Interviewer: The target is a DUF7673 domain-containing protein from an unclassified Phenylobacterium: MDEETKIALARLVALASEDTSGSRVAANFLLAWWNAAELGGFDPTEMWLLDELAVRDLLQVASFIGRNNVYPDALIGREAILGLIARWRGRVTAD

The starting nanobody, numbered sequentially, is: QVQLVESGGGLVQPGRSLRLSCAASGYIVSDFYSAWYRQAPGKQRELVASINLFDTTEYADSVKGRFTISRDNGKNTVYLQMNSLKPEDTAVYYCNVNLYGYWGQGTQVTVSS

Backbone model:
């Protein structure tokens, strides 16, 4: 993973941990990447709620996803993903 | 093929230190989430420390301030520095990578008078 992609992912994860409409969009993207079947897919028109930097970060990460078969918890850890689920889906499984 | 080899365990007295190593082959540790878990007899395996690709670390409350996770990219190795060891730290310690089944075989740490 190149440095530009690491930085983009870091900013996207940080945005997803805030409480704005852009934060919800970032979380929806990250959770769809992890498990769209359980947590919902990503609607590309939600990017209209992001500022330009966030759109570029999301697209940089999406390019990485398209080229690499790697789930986000393998990169940022399971606790980070569970935290996003608790914040944005209101349900955390016992597992 | 990914392989993880833990080392550095042993029998030590309370208050002493150990450094565990998890040498990896078949993947680059700096790009992935890595973690140390431990399991004492009759207990569930518990997360001890983790480090992600951003170098963000997390620790179990029982080890905060005493244990430090780190990695050496040149050696493709993840470390756990364990200071001020207590009898309750006695367990088999496991290295895990990416949460999807890459586990070492474990190294025994025994803290006893």
């Amino acid at each position: 993973m190149d440095e530009e992609t690491k930085i983009a992912l870091a900013r996207l994860v940080a945005l997803a941990s805030e409480d704005t409409s852009g934060s919800r969009v970032a979380a929806n993207f990250l959770l769809a990447w992890w498990n769209a079947a359980e947590l919902g897919g990503f609607d590309p028109t939600e990017m209209w709620l992001l500022d330009e930097l966030a759109v570029r970060d999301l697209l940089q990460v999406a390019s990485f996803i398209g080229r690499n078969n790697v789930y986000p918890d393998a990169l940022i850890g399971r606790e980070a993903i569970l935290g996003l689920i608790a914040r944005w889906r209101g349900r955390v499984t016992a597992d | 093929q990914v392989q993880l080899v833990e080392s550095g365990g042993g029998l030590v007295q309370p208050g002493r230190s150990l450094r565990l190593s998890c040498a990896a082959s078949g993947y680059i540790v700096s790009d992935f989430y890595s973690a140390w878990y431990r399991q004492a007899p009759g207990k569930q395996r518990e997360l001890v420390a983790s480090i992600n690709l951003f170098d963000t670390t997390e620790y179990a409350d029982s080890v905060k301030g005493r244990f430090t996770i780190s990695r050496d990219n040149g050696k493709n190795t993840v470390y756990l520095q364990m200071n001020s060891l207590k009898p309750e730290d006695t367990a088999v310690y496991y290295c895990n990578v990416n949460l999807y089944g890459y586990w070492g075989q474990g190294t025994q740490v025994t803290v006893s008078s």

Designer: Every structure and outcome here is predicted, and none is measured.

Interviewer: The first candidate has asparagine in place of the binder's Glu58, a CDR2 residue that grazes target Glu79. What happens?

Designer: That is expected to help, and it carries forward. Asn58 rests against Glu79, which gains hydrogen bonds from binder Tyr33 and Ser50. Removing a negative charge probably lets that carboxylate settle in.

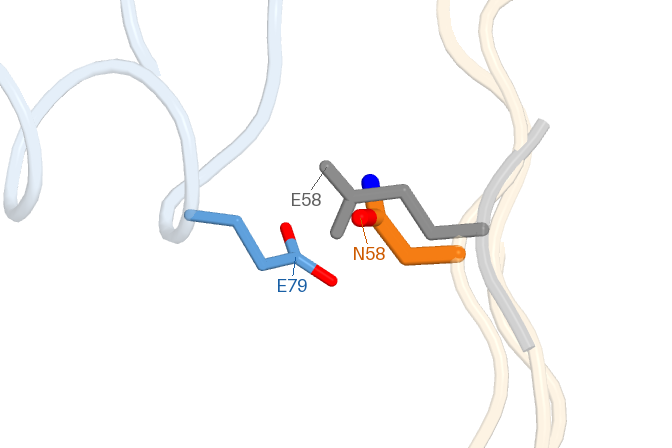
Asparagine in place of Glu58 beside target Glu79, with old side chains gray, new ones orange and the target blue. These views use one predicted model apiece and draw its polar contacts as dashes; a bond that most other predictions lack is treated as absent in the text.

Interviewer: What about aspartate in place of Asn58, with serine in place of Leu99 and leucine in place of Tyr100 in CDR3? Leu99 touches target Asp73 and Arg78; Tyr100 touches target Tyr71 and Ala74 and hydrogen-bonds to Asp73.

Designer: Together they are expected to hurt badly. None keeps a steady contact. Renewed repulsion from Glu79 and lost CDR3 packing could both contribute.

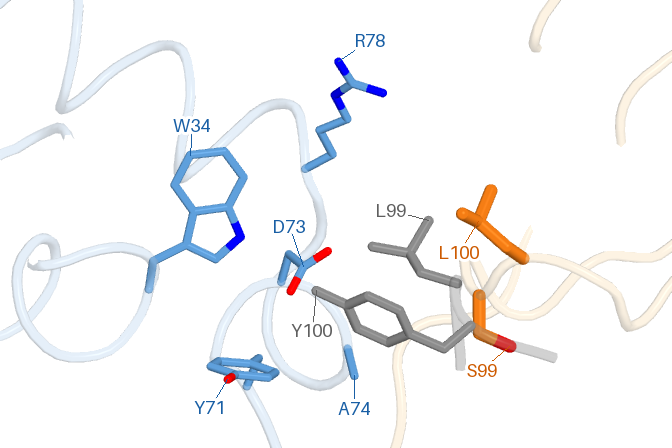
Serine in place of Leu99 and leucine in place of Tyr100, near target Asp73, Ala74 and Arg78.

Interviewer: And isoleucine in place of Leu53, glycine in place of Asp55 and aspartate in place of Leu99? In CDR2, Leu53 touches target Met1, Leu75 and Ile76, while Asp55 has no steady partner.

Designer: This set is expected to help and joins the best design so far. Ile53 preserves a backbone hydrogen bond to Leu75, and Asp99 forms a salt bridge with target Arg78. That may outweigh Asp99's closeness to negative target Asp73, though no mutation is isolated.

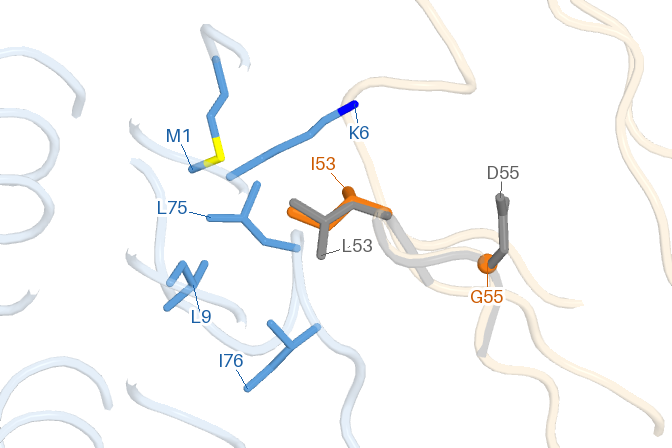
Isoleucine in place of Leu53 and glycine in place of Asp55, with target Met1, Leu75 and Ile76.

Interviewer: Suppose we put asparagine in place of Ser34, which has no steady contact, and glycine in place of Asn98, which brushes target Ala74?

Designer: The pair is expected to hurt. Neither gains a firm contact, and in CDR1, Phe32 loses target Val70 and Leu75 while Tyr33 loses packing against Ala74. The effect may be indirect, through loop shape.

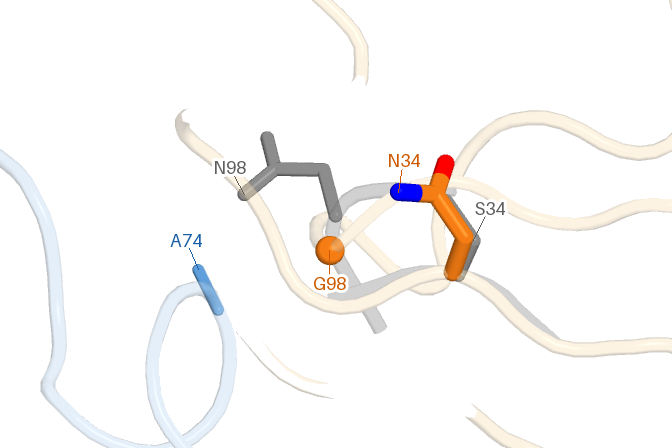
Asparagine in place of Ser34 and glycine in place of Asn98, with target Ala74.

Interviewer: How about tryptophan in place of Tyr33 and glycine in place of Tyr100? Tyr33 lies along target Ala74, Leu75 and Gly77 and hydrogen-bonds to Glu79; Tyr100 now leans on target Arg78.

Designer: Expect them to hurt considerably. Trp33 keeps a backbone bond to Ala74 but loses Glu79, plausibly for lack of a hydroxyl. Gly100 holds nothing, and binder Ser50 and Asn52 lose hydrogen bonds too.

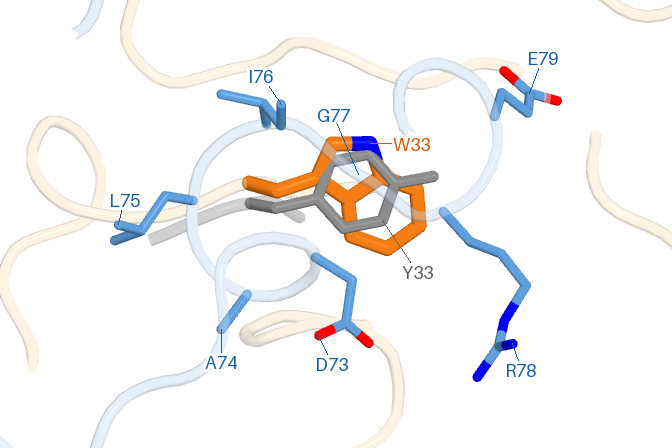
Tryptophan in place of Tyr33, along target residues Asp73 to Glu79.

Interviewer: What if glycine in place of Asn98, near target Ala74, comes with methionine in place of Gly101, which lacks steady contact?

Designer: This combination is expected to help, so both stay. Each only skims Ala74, while binder Ser30 gains a hydrogen bond to target Lys6. The same CDR1 packing disappears as in the earlier Gly98 candidate, so that loss alone explains neither outcome.

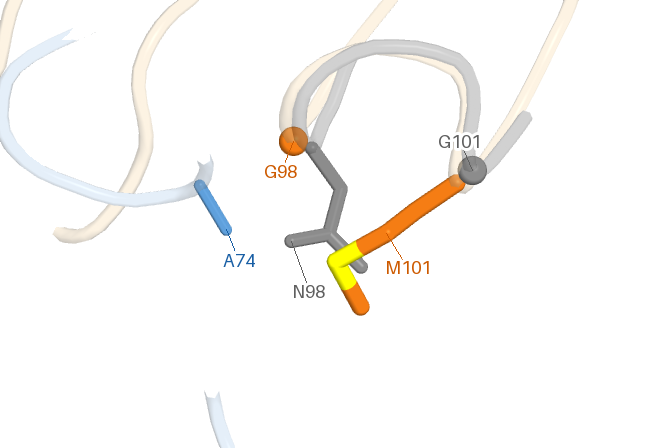
Glycine in place of Asn98 and methionine in place of Gly101, beside target Ala74.

Interviewer: Consider arginine in place of Ser50 and histidine in place of Asp99. The old residues bond to target Glu79 and Arg78, respectively.

Designer: They are expected to hurt severely, and the nanobody can no longer be placed reliably. Arginine may be too large here despite its complementary charge, and histidine cannot reproduce the salt bridge.

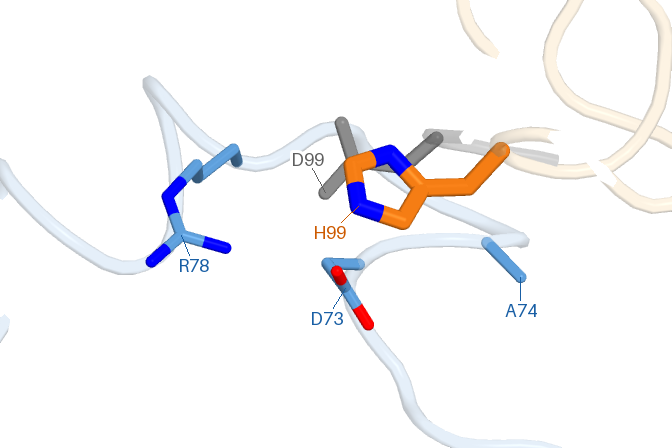
Histidine in place of Asp99, with target Asp73, Ala74 and Arg78.

Interviewer: And glycine in place of Ser30, which bonds to target Lys6, plus alanine in place of Gly98, at the edge of target Ala74?

Designer: That candidate is expected to hurt. The Lys6 bond survives, since it uses the backbone, and Ala98 sits against Ala74. The contacts leave the decline unexplained.

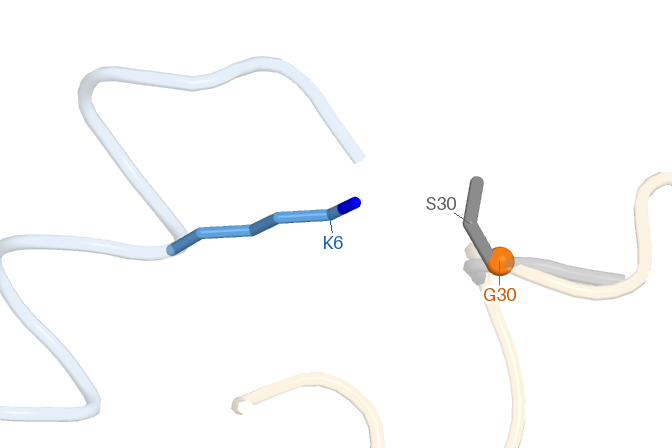
Glycine in place of Ser30, beside target Lys6.

Interviewer: What does lysine in place of Gly98 do alone, there by target Ala74?

Designer: It is expected to hurt a great deal. Lys98 finds no steady partner, and binder Phe32, Ser50 and Asp99 lose contacts with target Ala74, Glu79 and Arg78, respectively. A long, charged side chain may unsettle the loop.

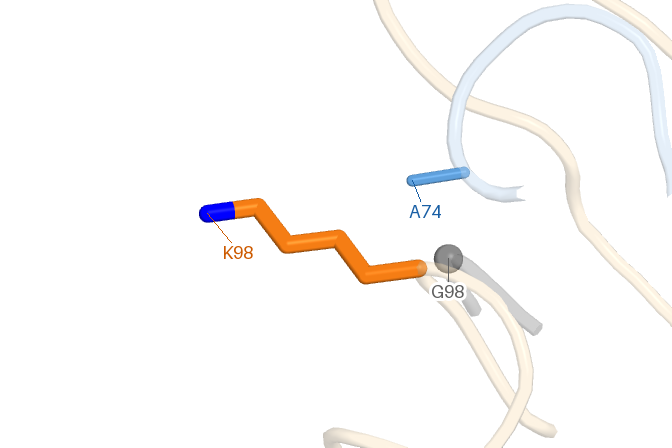
Lysine in place of Gly98, near target Ala74.

Interviewer: Take threonine in place of both Ser30 and Asn58, which meet target Lys6 and Glu79, respectively.

Designer: These mutations are expected to hurt. The Lys6 bond remains, but Thr58 hardly reaches Glu79, and binder Ser50 stops bonding to it. A looser fit around that glutamate may be responsible.

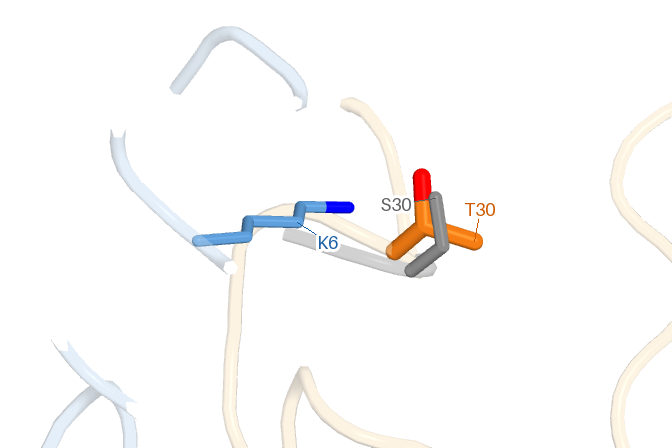
Threonine in place of Ser30, beside target Lys6.

Interviewer: What about threonine in place of Ile28, a CDR1 residue without steady contact, and serine in place of Asp99, the partner of target Arg78?

Designer: This too is expected to hurt. Ser99 touches only target Asp73, while binder Asn52 loses its bond to target Ile76 and Asn58 slips off Glu79. The missing salt bridge is a plausible cause.

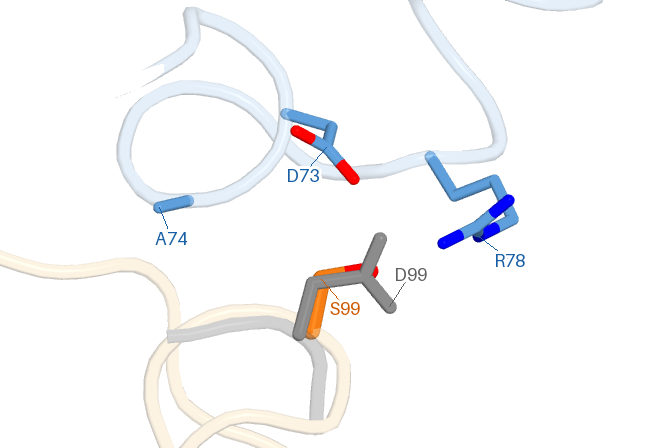
Serine in place of Asp99, with target Asp73, Ala74 and Arg78.

Interviewer: And serine in place of Asp99 alongside asparagine in place of Gly98, which just reaches target Ala74?

Designer: Those are expected to hurt sharply. Ser99 hydrogen-bonds to target Asp73, and binder Tyr100 to Arg78, but these apparently cannot compensate for losing the salt bridge and the flexible glycine together.

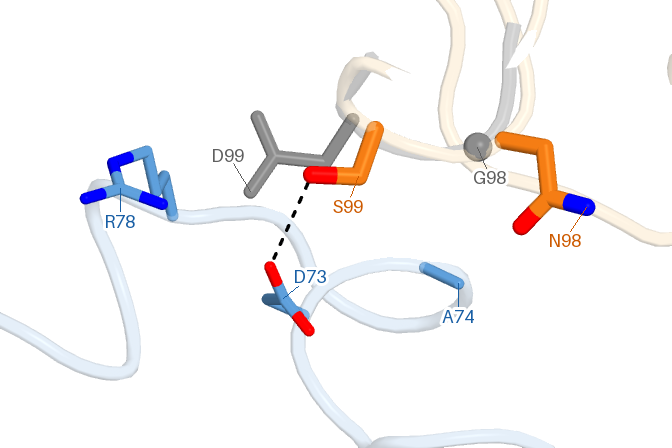
Asparagine in place of Gly98 and serine in place of Asp99, near target Asp73, Ala74 and Arg78.

Interviewer: How about tryptophan in place of Asn52, arginine in place of Phe54 and glutamate in place of Tyr100? Asn52 bonds to target Ile76's backbone, Phe54 nestles against target Leu9, Ala10 and Ile76, and Tyr100 grazes target Arg78.

Designer: The trio is expected to hurt greatly, and no dependable binding arrangement emerges. Added bulk and charge may disrupt CDR2's fit around Ile76.

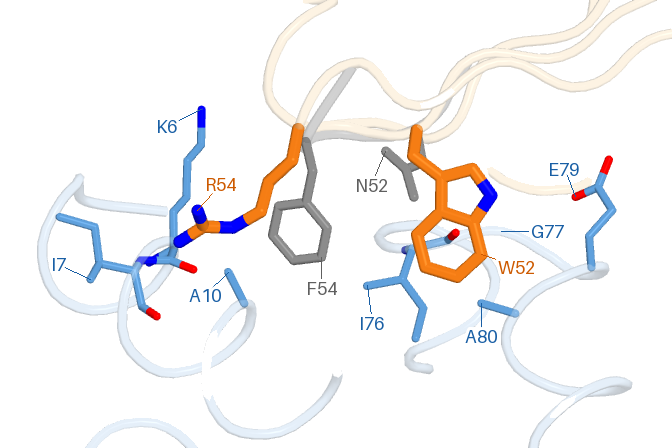
Tryptophan in place of Asn52 and arginine in place of Phe54, overlaid on the earlier pose near target Lys6, Ala10 and Ile76.

Interviewer: And tyrosine in place of Phe32, which sits against target Ala74?

Designer: It is expected to make little difference, so Phe32 stays. Tyr32 keeps that contact, suggesting the ring suffices and the hydroxyl adds little.

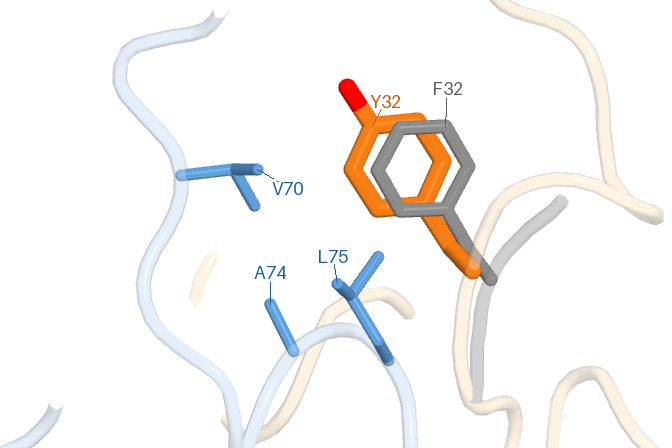
Tyrosine in place of Phe32, with target Val70, Ala74 and Leu75.

Interviewer: What of arginine in place of Phe54 by itself, against target Leu9, Ala10 and Ile76?

Designer: Even alone it is expected to hurt profoundly, leaving the nanobody's position uncertain. This nonpolar patch probably cannot accommodate a charge, particularly a positive one near target Lys6.

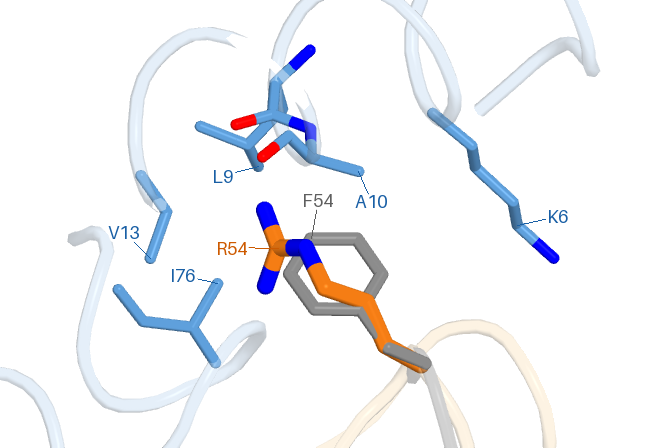
Arginine in place of Phe54, overlaid on the earlier pose by target Lys6, Leu9, Ala10 and Ile76.

Interviewer: And threonine in place of Ile28, still without a partner, plus histidine in place of Asn58, against target Glu79?

Designer: That pairing is expected to help and is kept. His58 maintains the Glu79 contact, and binder Phe54 now touches target Lys6, although binder Asp31 loses its salt bridge there. Histidine's polar ring may suit the glutamate, but Thr28 could also contribute.

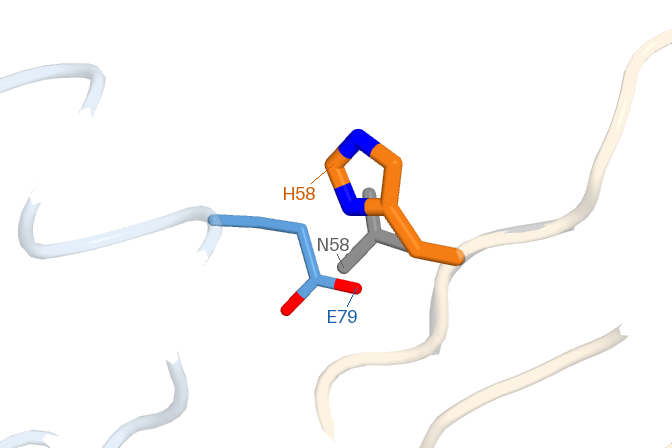
Histidine in place of Asn58, beside target Glu79.

Interviewer: Which design comes out best overall?

Designer: That one, predicted to be far better than the start, with a confidently modelled interface. It carries Thr28, Ile53, Gly55, His58, Gly98, Asp99 and Met101: QVQLVESGGGLVQPGRSLRLSCAASGYTVSDFYSAWYRQAPGKQRELVASINIFGTTHYADSVKGRFTISRDNGKNTVYLQMNSLKPEDTAVYYCNVGDYMYWGQGTQVTVSS

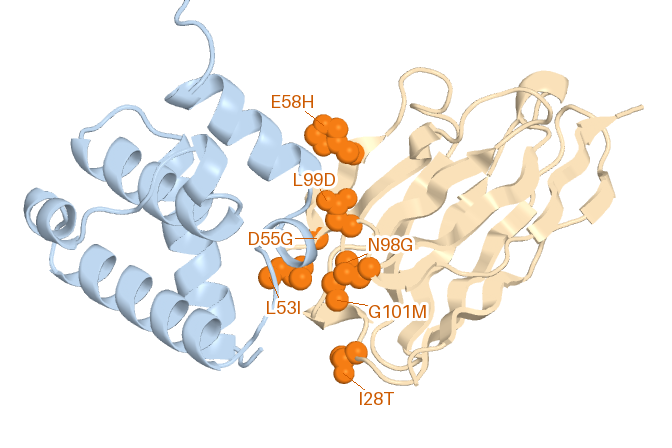
The final complex, target pale blue and binder pale orange, with changed side chains as orange spheres.

Interviewer: What does this target want from a binder?

Designer: The predictions favor a hydrophobic ring, Phe54, against target Leu9, Ala10 and Ile76. Binder Tyr33, Ile53 and Asn52 hydrogen-bond to the target backbone at Ala74, Leu75 and Ile76, and either phenylalanine or tyrosine suits binder position 32.

Target Glu79 prefers hydroxyls from binder Tyr33 and Ser50, with asparagine or histidine at 58. Target Arg78 appears well served by binder Asp99, with Tyr100 alongside, and glycine works at 98 when paired with Met101.

The predictions argue against arginine at binder position 54, lysine at 98 and negative charge at 58. Less certainly, since those mutations come in groups, they discourage enlarging residues 33, 50 or 52, or giving up the salt bridge at 99.